# Antibody Fv variants against a Bacillaceae iron-sulfur cluster biosynthesis family protein

Target sequence: MNIQITKSAFSELSNRSNTFLDNYLSLKYDIDGCGCVVSGVIHLVEVELTEIEESLVLAKSNLPNVKVVYERQYEWVYDDDMLIDYESKVNSFILKSSNQIFNPRMKFIQEG

Starting Fv, numbered sequentially along each chain: VH: EVQLQQSGAELVRPGALVKLSCKASGFPLRASEIHWVKQRPEQGLELIGWILPGFRDLIYDPKFQDKASITADTSSNTAYLQLSSLTSEDTAVYYCARLKSVTNIYWGQGTTLTVSS VL: DIKMTQSPSSMSASLGESVTITCKASRDIENFLSWYQQKPWKSPKTLIYYTNKLKDGVPSRFSGSGSGQDYSLTISSLESDDTATYYCLQGLTTPFTFGSGTKLELK

Predicted structure:
């Protein structure tokens, strides 16, 4: 997976977190209690280095100092080329590709 | 405290193989970028490559791709640089370094390698 | 590869003076630039990262500035301990690339 982080997304991450560059950003596919894997919601989660599991895969970021990971078992969810953007009008991150929008209102969750 | 302790000086003959070590303490190697840097006398610093062990992410500068092999052992928290087919051009100080964030690098003390006939 | 043009290659200055060392990148590096001090027979020491963030334990007489392609390290009130070679490093894209170094000597 290749991932682009826009300037607006980077700026907003910096506004919300003093630590995200020292940690990892995880794309987490949250399957709510229905058990339907195709109905999951993607969150952007800041995780500490000590919490990195073998089930995570490192994405190729346009910003090498911004480390992005995603869950190996959910690699089928994503396209090869992904984009994280920020829309100030709705105060939300957007996860998309050239082909589709994966989450137009993606939450950013800090660890803890 | 973050520390990188490198193995001692090596004196080797041309054509030999050497394996340099870099033991990390104060942080988990598994989730850390470990860079290897070469410095020849009166020359600048050259990146050899880097490893992110937990993700098996490994990058070499093209001019070292046939010279160097970077590995890591997460159980001993130790990274390794193996250099093969040694020549006088390989005589240098070799540093391991941890990239924490936004070009904030923590350096090991260096290992001097001398290749002498 | 991003080329880093560091200048001057060497300089001499007197105790108490202020000096500035510059690095120019071949493209915008978005403030992903650090400065290192290296004394003979020693490993490099981080002075400044992310353009202007001072690493813990580094004296405040060291400062960094810049943006885009143009960055500088300023050392105010030079001390004898500041005799060293100084390097910049860009960390925007791999391979990360160093400047060629600036050798600072005190008169």
């Amino acid at each position: 997976m290749n991932i682009q982080i826009t300037k607006s997304a980077f700026s907003e991450l910096s506004n919300r977190s003093n630590t995200f560059l020292d940690n990892y950003l995880s794309l987490k596919y949250d399957i709510d209690g229905c058990g339907c894997v195709v109905s999951g919601v993607i969150h952007l989660v800041e995780v500490e280095l000590t919490e990195i599991e073998e089930s995570l895969v490192l994405a190729k970021s346009n910003l090498p100092n911004v480390k992005v990971v995603y869950e190996r078992q959910y690699e089928w969810v994503y396209d090869d080329d992904m984009l994280i953007d920020y829309e100030s009008k709705v105060n939300s991150f957007i996860l998309k590709s050239s082909n589709q929008i994966f989450n137009p209102r993606m939450k950013f969750i800090q660890e803890g | 405290e973050v520390q990188l302790q490198q193995s001692g000086a090596e004196l080797v003959r041309p054509g030999a193989l050497v394996k340099l070590s870099c033991k990390a303490s104060g942080f988990p190697l598994r989730a850390s970028e470990i860079h290897w840097v070469k410095q020849r006398p009166e020359q600048g610093l050259e990146l050899i490559g880097w490893i992110l062990p937990g993700f098996r992410d490994l990058i070499y500068d093209p001019k070292f791709q046939d010279k160097a092999s970077i590995t890591a052992d997460t159980s001993s928290n130790t990274a390794y640089l193996q250099l093969s087919s040694l020549t006088s051009e390989d005589t240098a100080v070799y540093y391991c370094a941890r990239l924490k964030s936004v070009t904030n690098i923590y350096w090991g003390q260096g290992t001097t390698l001398t290749v002498s006939s | 590869d991003i080329k880093m043009t560091q200048s001057p290659s060497s300089m001499s200055a007197s105790l108490g003076e202020s000096v500035t060392i510059t690095c120019k990148a071949s493209r915008d590096i978005e403030n992903f630039l650090s400065w290192y001090q290296q004394k003979p027979w020693k490993s490099p020491k981080t002075l400044i990262y992310y353009t202007n963030k001072l690493k813990d334990g580094v004296p405040s007489r060291f400062s960094g500035s810049g943006s885009g392609q143009d960055y500088s390290l300023t050392i105010s009130s030079l001390e004898s301990d500041d005799t060293a070679t100084y390097y910049c490093l860009q960390g925007l894209t791999t391979p990360f690339t160093f400047g060629s170094g600036t050798k600072l000597e005190l008169k």

All structures and binding changes here were computed predictions, not measurements.

## Methionine in place of heavy-chain Phe55, isoleucine in place of heavy-chain Leu99

With these mutations, the Fv was predicted to bind worse than the starting baseline. Phe55 had rested against target Tyr24, Ile52, Leu56, Val57, Leu58 and Val69, while Leu99 only grazed target Asn65. Methionine may cover that hydrophobic patch less well than a ring, but the variant could not be placed reliably.

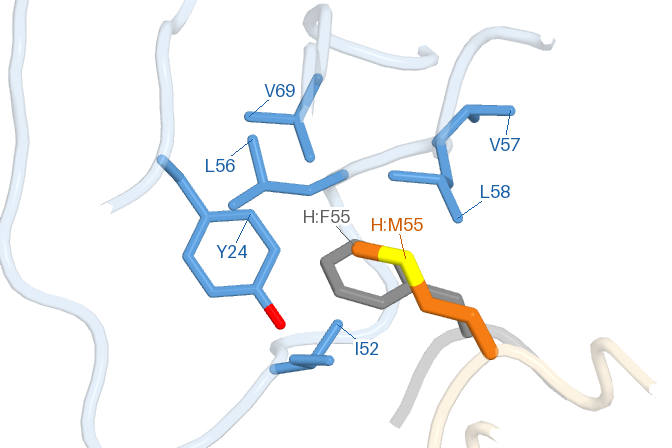
Methionine (orange) in place of heavy-chain Phe55 (gray), with target residues including Tyr24, Ile52 and Leu58 in blue. The close-ups each come from a single predicted structure, whose polar contacts are dashed; some don't hold up in repeat predictions, and the text doesn't count them.

## Glutamate in place of heavy-chain Lys100

This mutation was a predicted improvement and entered the baseline. In CDR-H3, lysine had lain against target Asp22, whereas glutamate only brushed target Leu21, Asn65 and Lys67. A negative charge may suit the neighbourhood of Lys67 better, although no salt bridge appeared.

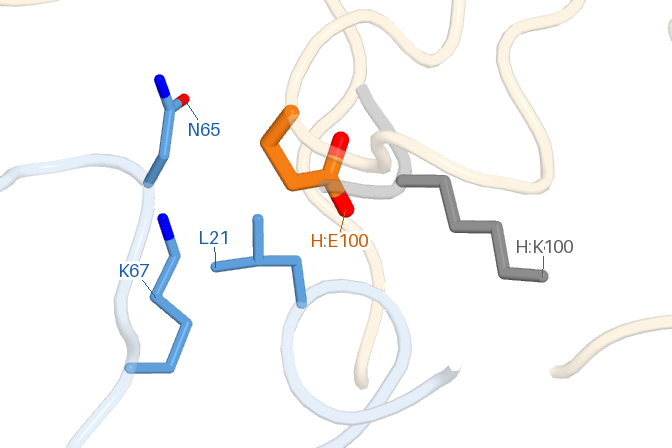
Glutamate in place of heavy-chain Lys100, with the old binder overlaid on the new pose, near target Leu21, Asn65 and Lys67.

## Phenylalanine in place of heavy-chain Leu52, asparagine in place of heavy-chain Gly54

Computed binding was far weaker, and the pair was dropped. In CDR-H2, Leu52 had touched target Lys67, while Gly54 had no stable contact. The larger residues may have crowded or reshaped the loop, but no dependable pose emerged to show it.

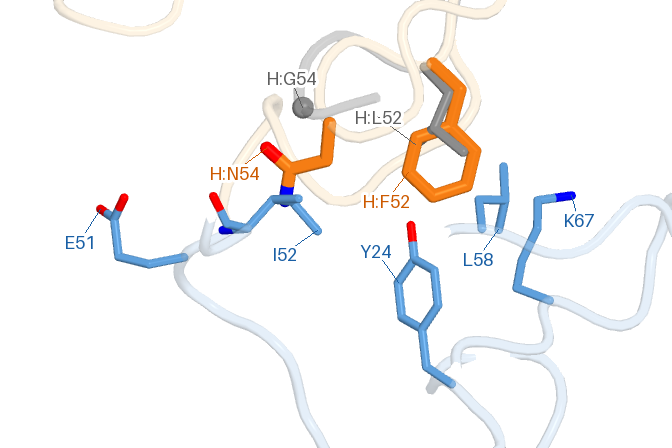
Phenylalanine and asparagine in place of heavy-chain Leu52 and Gly54, overlaid on the baseline pose near target Ile52, Leu58 and Lys67.

## Isoleucine in place of heavy-chain Phe55, tyrosine in place of light-chain Phe32

Modelled with the target, this variant seemed a much weaker binder and had no settled pose. Isoleucine removed the ring from the target's Tyr24 patch, while tyrosine added a hydroxyl where Phe32 had met target Phe10 and Leu63. Either could have disturbed hydrophobic packing.

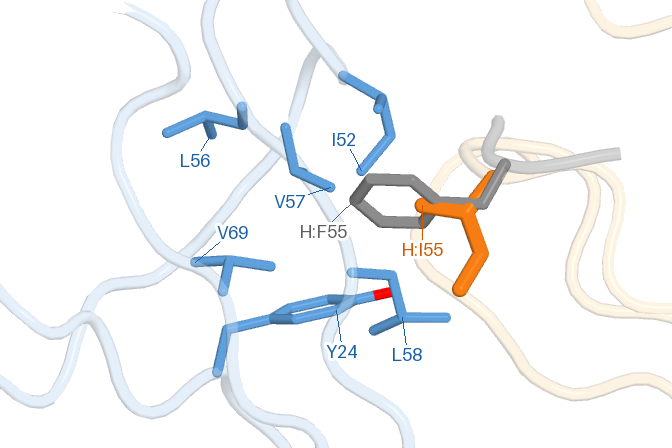
Isoleucine in place of heavy-chain Phe55, overlaid on the baseline pose near target Tyr24, Ile52 and Leu58.

## Lysine in place of heavy-chain Gly54

The predicted effect was much weaker binding, with no reliable placement. Gly54 had no lasting target contact to lose. Its loop may need glycine's small size or backbone freedom to position the neighbouring Phe55, which would also fit the earlier variant carrying asparagine here.

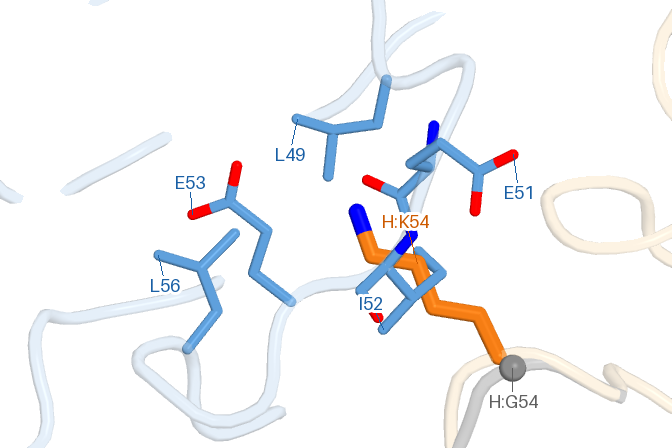
Lysine in place of heavy-chain Gly54, overlaid on the baseline pose near target Glu51, Ile52 and Glu53.

## Phenylalanine in place of light-chain Leu92

With this CDR-L3 mutation, the Fv was expected to bind better and became the baseline. Leucine had skimmed target Asn62, Leu63 and Pro64, and phenylalanine likewise only skimmed Asn62 and Pro64. Heavy-chain Glu100 settled against target Asn65, but the contacts did not clearly explain the gain.

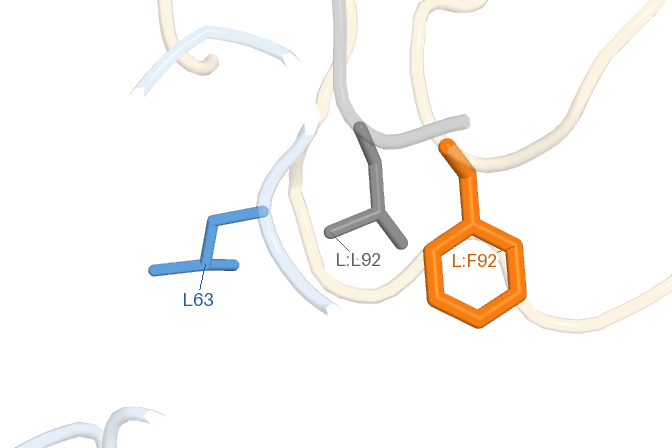
Phenylalanine in place of light-chain Leu92, beside target Leu63.

## Glycine in place of heavy-chain Ala31, phenylalanine in place of light-chain Tyr50

This pair was a large predicted setback and left the pose uncertain. Ala31 had touched target Leu49 and Ile52 and hydrogen-bonded through its backbone to target Tyr24, while Tyr50 had leaned on target Phe10. A looser CDR-H1, the missing methyl or the missing hydroxyl could have been responsible.

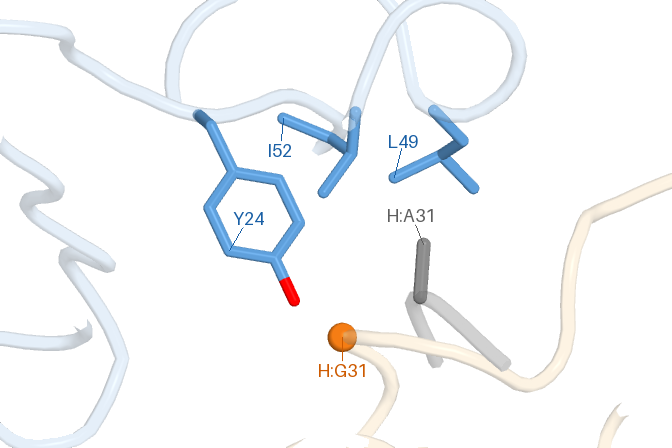
Glycine in place of heavy-chain Ala31, overlaid on the baseline pose near target Tyr24, Leu49 and Ile52.

## Leucine in place of light-chain Glu30, serine in place of light-chain Gly91

Computed binding was tighter, and both mutations were kept. Glu30 had lacked a steady partner, whereas leucine packed against target Lys7 and Phe10, a helical surface offering nonpolar carbon. Gly91 had grazed target Pro64, whereas serine hydrogen-bonded to target Asn65 through both backbone and side chain. Either could explain the gain.

Salt bridges also formed from heavy-chain Glu33 to target Lys67 and from light-chain Asp28 to target Lys7, although some CDR-H1 contacts were lost.

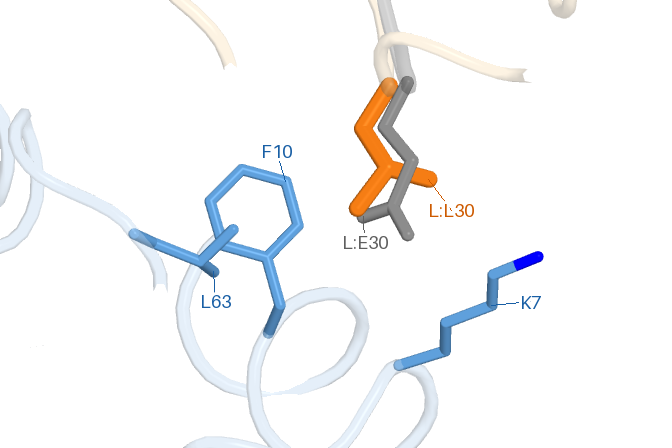
Leucine in place of light-chain Glu30, with the old binder overlaid on the new pose, near target Lys7, Phe10 and Leu63.

## Aspartate in place of light-chain Phe92, arginine in place of light-chain Thr94

As modelled, this variant seemed a weaker binder. Phe92 had by now settled onto target Leu63, and aspartate lost that contact. Arginine hydrogen-bonded to the backbone of target Pro64, which threonine had only brushed, but brought positive charge near target Lys67. Lost packing or repulsion may have outweighed the new bond.

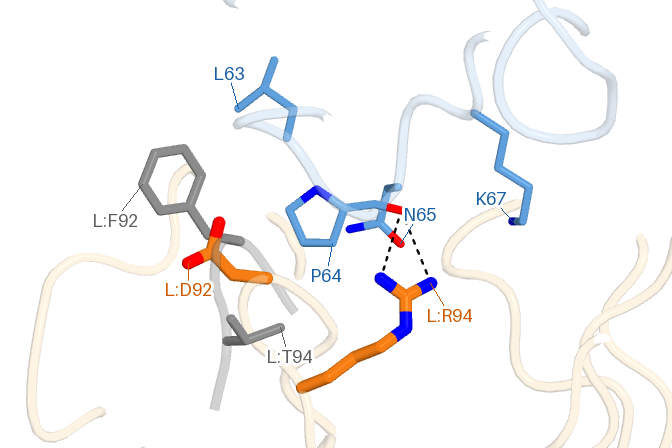
Aspartate and arginine in place of light-chain Phe92 and Thr94, near target Leu63, Pro64 and Lys67.

## Tyrosine in place of heavy-chain Arg30, leucine in place of light-chain Phe32

The expected effect was weaker binding. Arg30 had formed a salt bridge with target Glu54 and a hydrogen bond to the backbone of target Ile52. Tyrosine traded these for packing and hydrogen bonds to the target backbone at Thr50 and Glu51. Leucine kept Phe32's contacts with target Phe10, Leu21 and Asn65. Heavy-chain Glu33 also lost its bridge, so poorer charge pairing may have contributed.

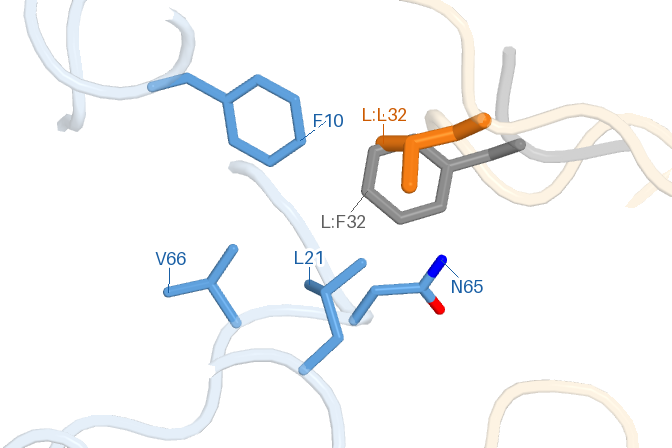
Leucine in place of light-chain Phe32, near target Phe10, Leu21 and Asn65.

## Serine in place of heavy-chain Asp57

With this CDR-H2 mutation, the Fv was predicted to bind worse. Aspartate had rested on target Leu58, which the shorter serine scarcely reached. The position may need aspartate's reach, its charge or both.

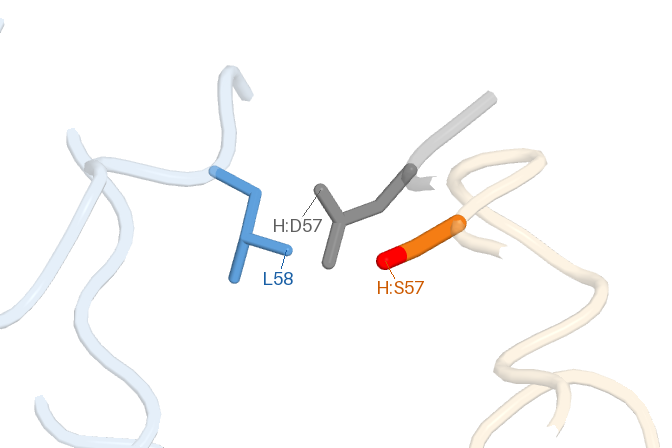
Serine in place of heavy-chain Asp57, beside target Leu58.

## Tyrosines in place of heavy-chain Ile105 and light-chain Phe96

This pair was a large predicted improvement and joined the baseline. Heavy-chain position 105 had no stable target contact before or after, and light-chain Tyr96 sat against target Pro64 as phenylalanine had. Elsewhere, heavy-chain Asp57 gained a salt bridge to target Lys60, and heavy-chain Leu52 met target Ile52. The benefit may have been indirect, and neither mutation could be credited alone.

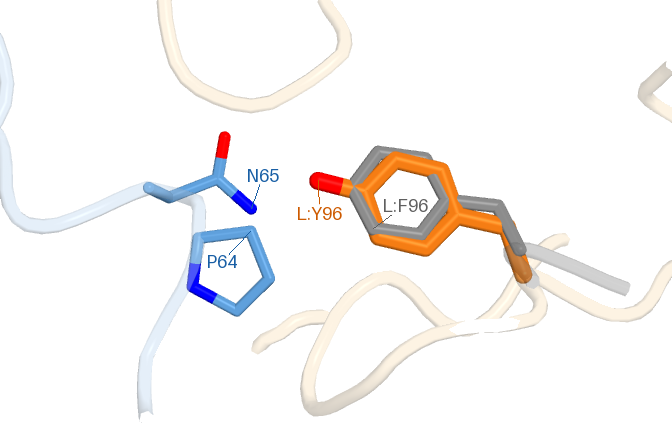
Tyrosine in place of light-chain Phe96, near target Pro64 and Asn65.

## Isoleucine in place of heavy-chain Phe55, arginine in place of light-chain Thr93

Computed binding was weaker. Of the broad target patch under Phe55, isoleucine retained only Leu58. Arginine hydrogen-bonded to the backbone of target Asn62, which threonine had merely grazed, but this apparently did not offset the lost packing.

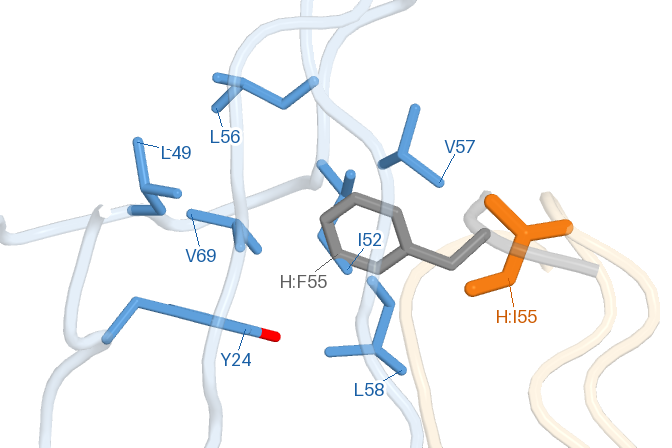
Isoleucine in place of heavy-chain Phe55, near target Tyr24, Ile52, Leu58 and Val69.

## Serine in place of light-chain Asp28, tyrosine in place of light-chain Phe32

The modelled variant seemed a far weaker binder and could not be positioned with confidence. Serine removed the charge paired with target Lys7, and tyrosine added a hydroxyl to the ring that had contacted target Phe10, Leu21 and Asn65. Both variants carrying Tyr32 fared badly, though neither isolated it.

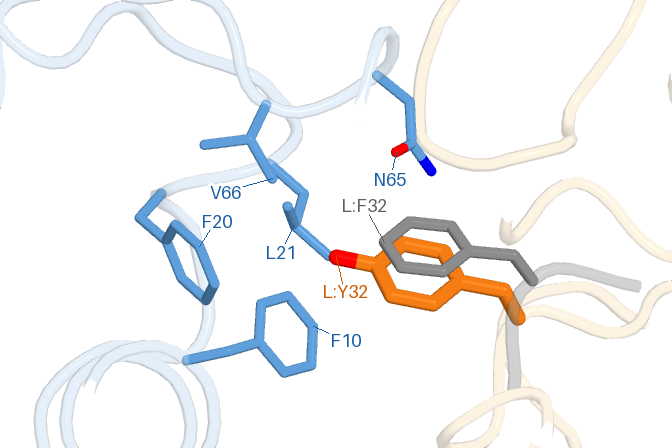
Tyrosine in place of light-chain Phe32, near target Phe10, Leu21 and Asn65.

## Proline in place of heavy-chain Thr103, alanine in place of light-chain Asp28

The predicted effect was far weaker binding. Alanine gave up the salt bridge to target Lys7, while proline, like threonine, only brushed target Asn65. The missing bridge was a plausible cause, but proline may also have strained CDR-H3.

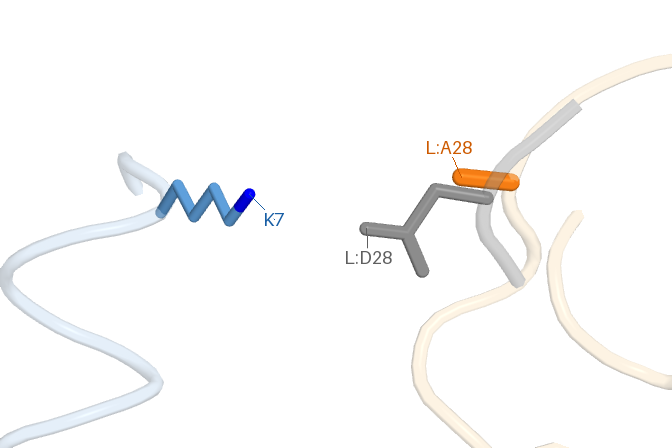
Alanine in place of light-chain Asp28, beside target Lys7.

## Arginine in place of heavy-chain Glu33, lysine in place of heavy-chain Arg56

With these mutations, the Fv was expected to bind much worse. Arg33 hydrogen-bonded to the backbone of target Pro64 but forfeited the salt bridge to target Lys67. Lys56 lost arginine's bridge to target Glu54, along with its unfavorable closeness to target Arg72. Heavy-chain Asp57 lost its bridge too, suggesting a broad loss of charge complementarity.

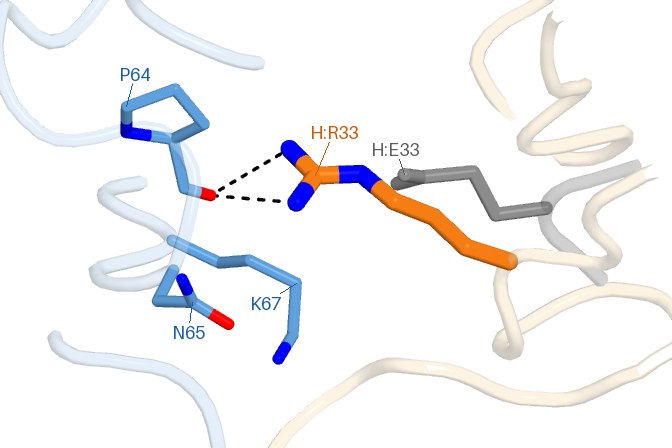
Arginine in place of heavy-chain Glu33, near target Pro64, Asn65 and Lys67.

## Isoleucine in place of heavy-chain Leu58

This mutation was predicted to be a wash and was not kept. Leucine had only grazed target Lys60, and isoleucine made no lasting contact, as would fit a conservative swap at the interface's edge.

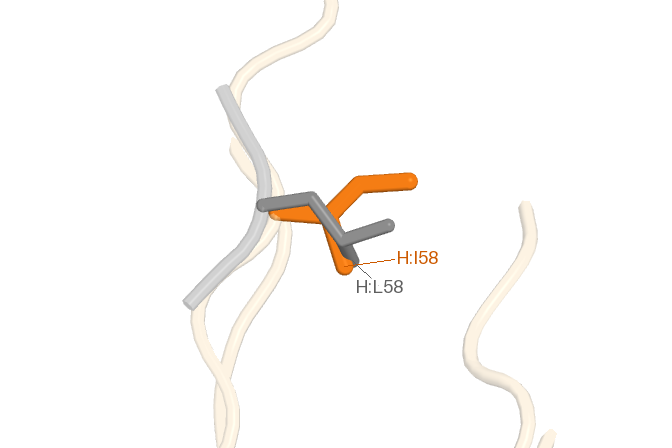
Isoleucine in place of heavy-chain Leu58, with no target residue close enough to draw.

## Tyrosine in place of light-chain Phe92

Computed binding was essentially unaltered, so phenylalanine stayed. Both rings lay against target Leu63, and the hydroxyl apparently added little.

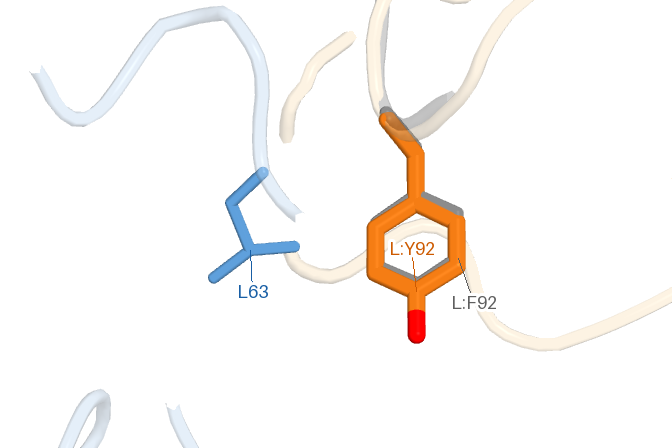
Tyrosine in place of light-chain Phe92, beside target Leu63.

## The resulting design and what the target wants

Best design overall: VH: EVQLQQSGAELVRPGALVKLSCKASGFPLRASEIHWVKQRPEQGLELIGWILPGFRDLIYDPKFQDKASITADTSSNTAYLQLSSLTSEDTAVYYCARLESVTNYYWGQGTTLTVSS VL: DIKMTQSPSSMSASLGESVTITCKASRDILNFLSWYQQKPWKSPKTLIYYTNKLKDGVPSRFSGSGSGQDYSLTISSLESDDTATYYCLQSFTTPYTFGSGTKLELK

It carried heavy-chain Glu100 and Tyr105 with light-chain Leu30, Ser91, Phe92 and Tyr96, and was predicted to bind far better than the starting Fv, with a confidently modelled interface.

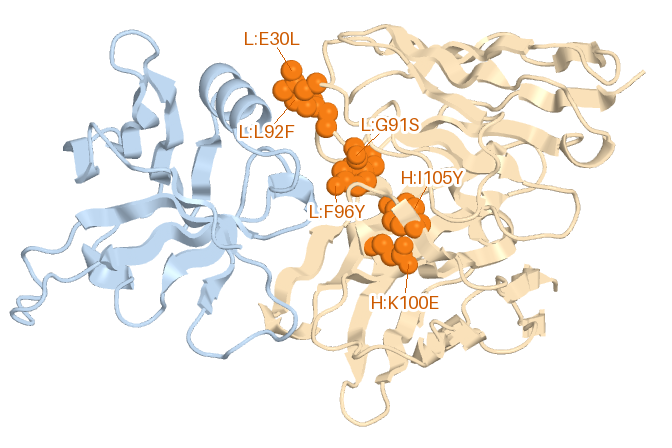
The final complex, with the target pale blue, the binder pale orange and the mutated side chains as orange spheres.

The predictions favored hydrophobic cover from both chains. Heavy-chain Phe55 spanned the target patch around Tyr24, Ile52 and Leu58, light-chain Leu30 and Phe32 covered target Phe10, and an aromatic ring at light-chain position 92 met target Leu63. The tyrosines at heavy-chain 105 and light-chain 96 were favored as a pair.

They also favored matched polar partners: heavy-chain Glu33 and Asp57 and light-chain Asp28 facing target Lys67, Lys60 and Lys7 respectively, heavy-chain Arg30 and Arg56 facing target Glu54, and light-chain Ser91 bonding to target Asn65. Glutamate was preferred to lysine at heavy-chain 100.

Single mutations argued against lysine in place of heavy-chain Gly54 and serine in place of heavy-chain Asp57. Paired mutations argued, less directly, against losing the ring at heavy-chain 55, adding a hydroxyl at light-chain 32, breaking the salt bridges or bringing positive charge near target Lys67.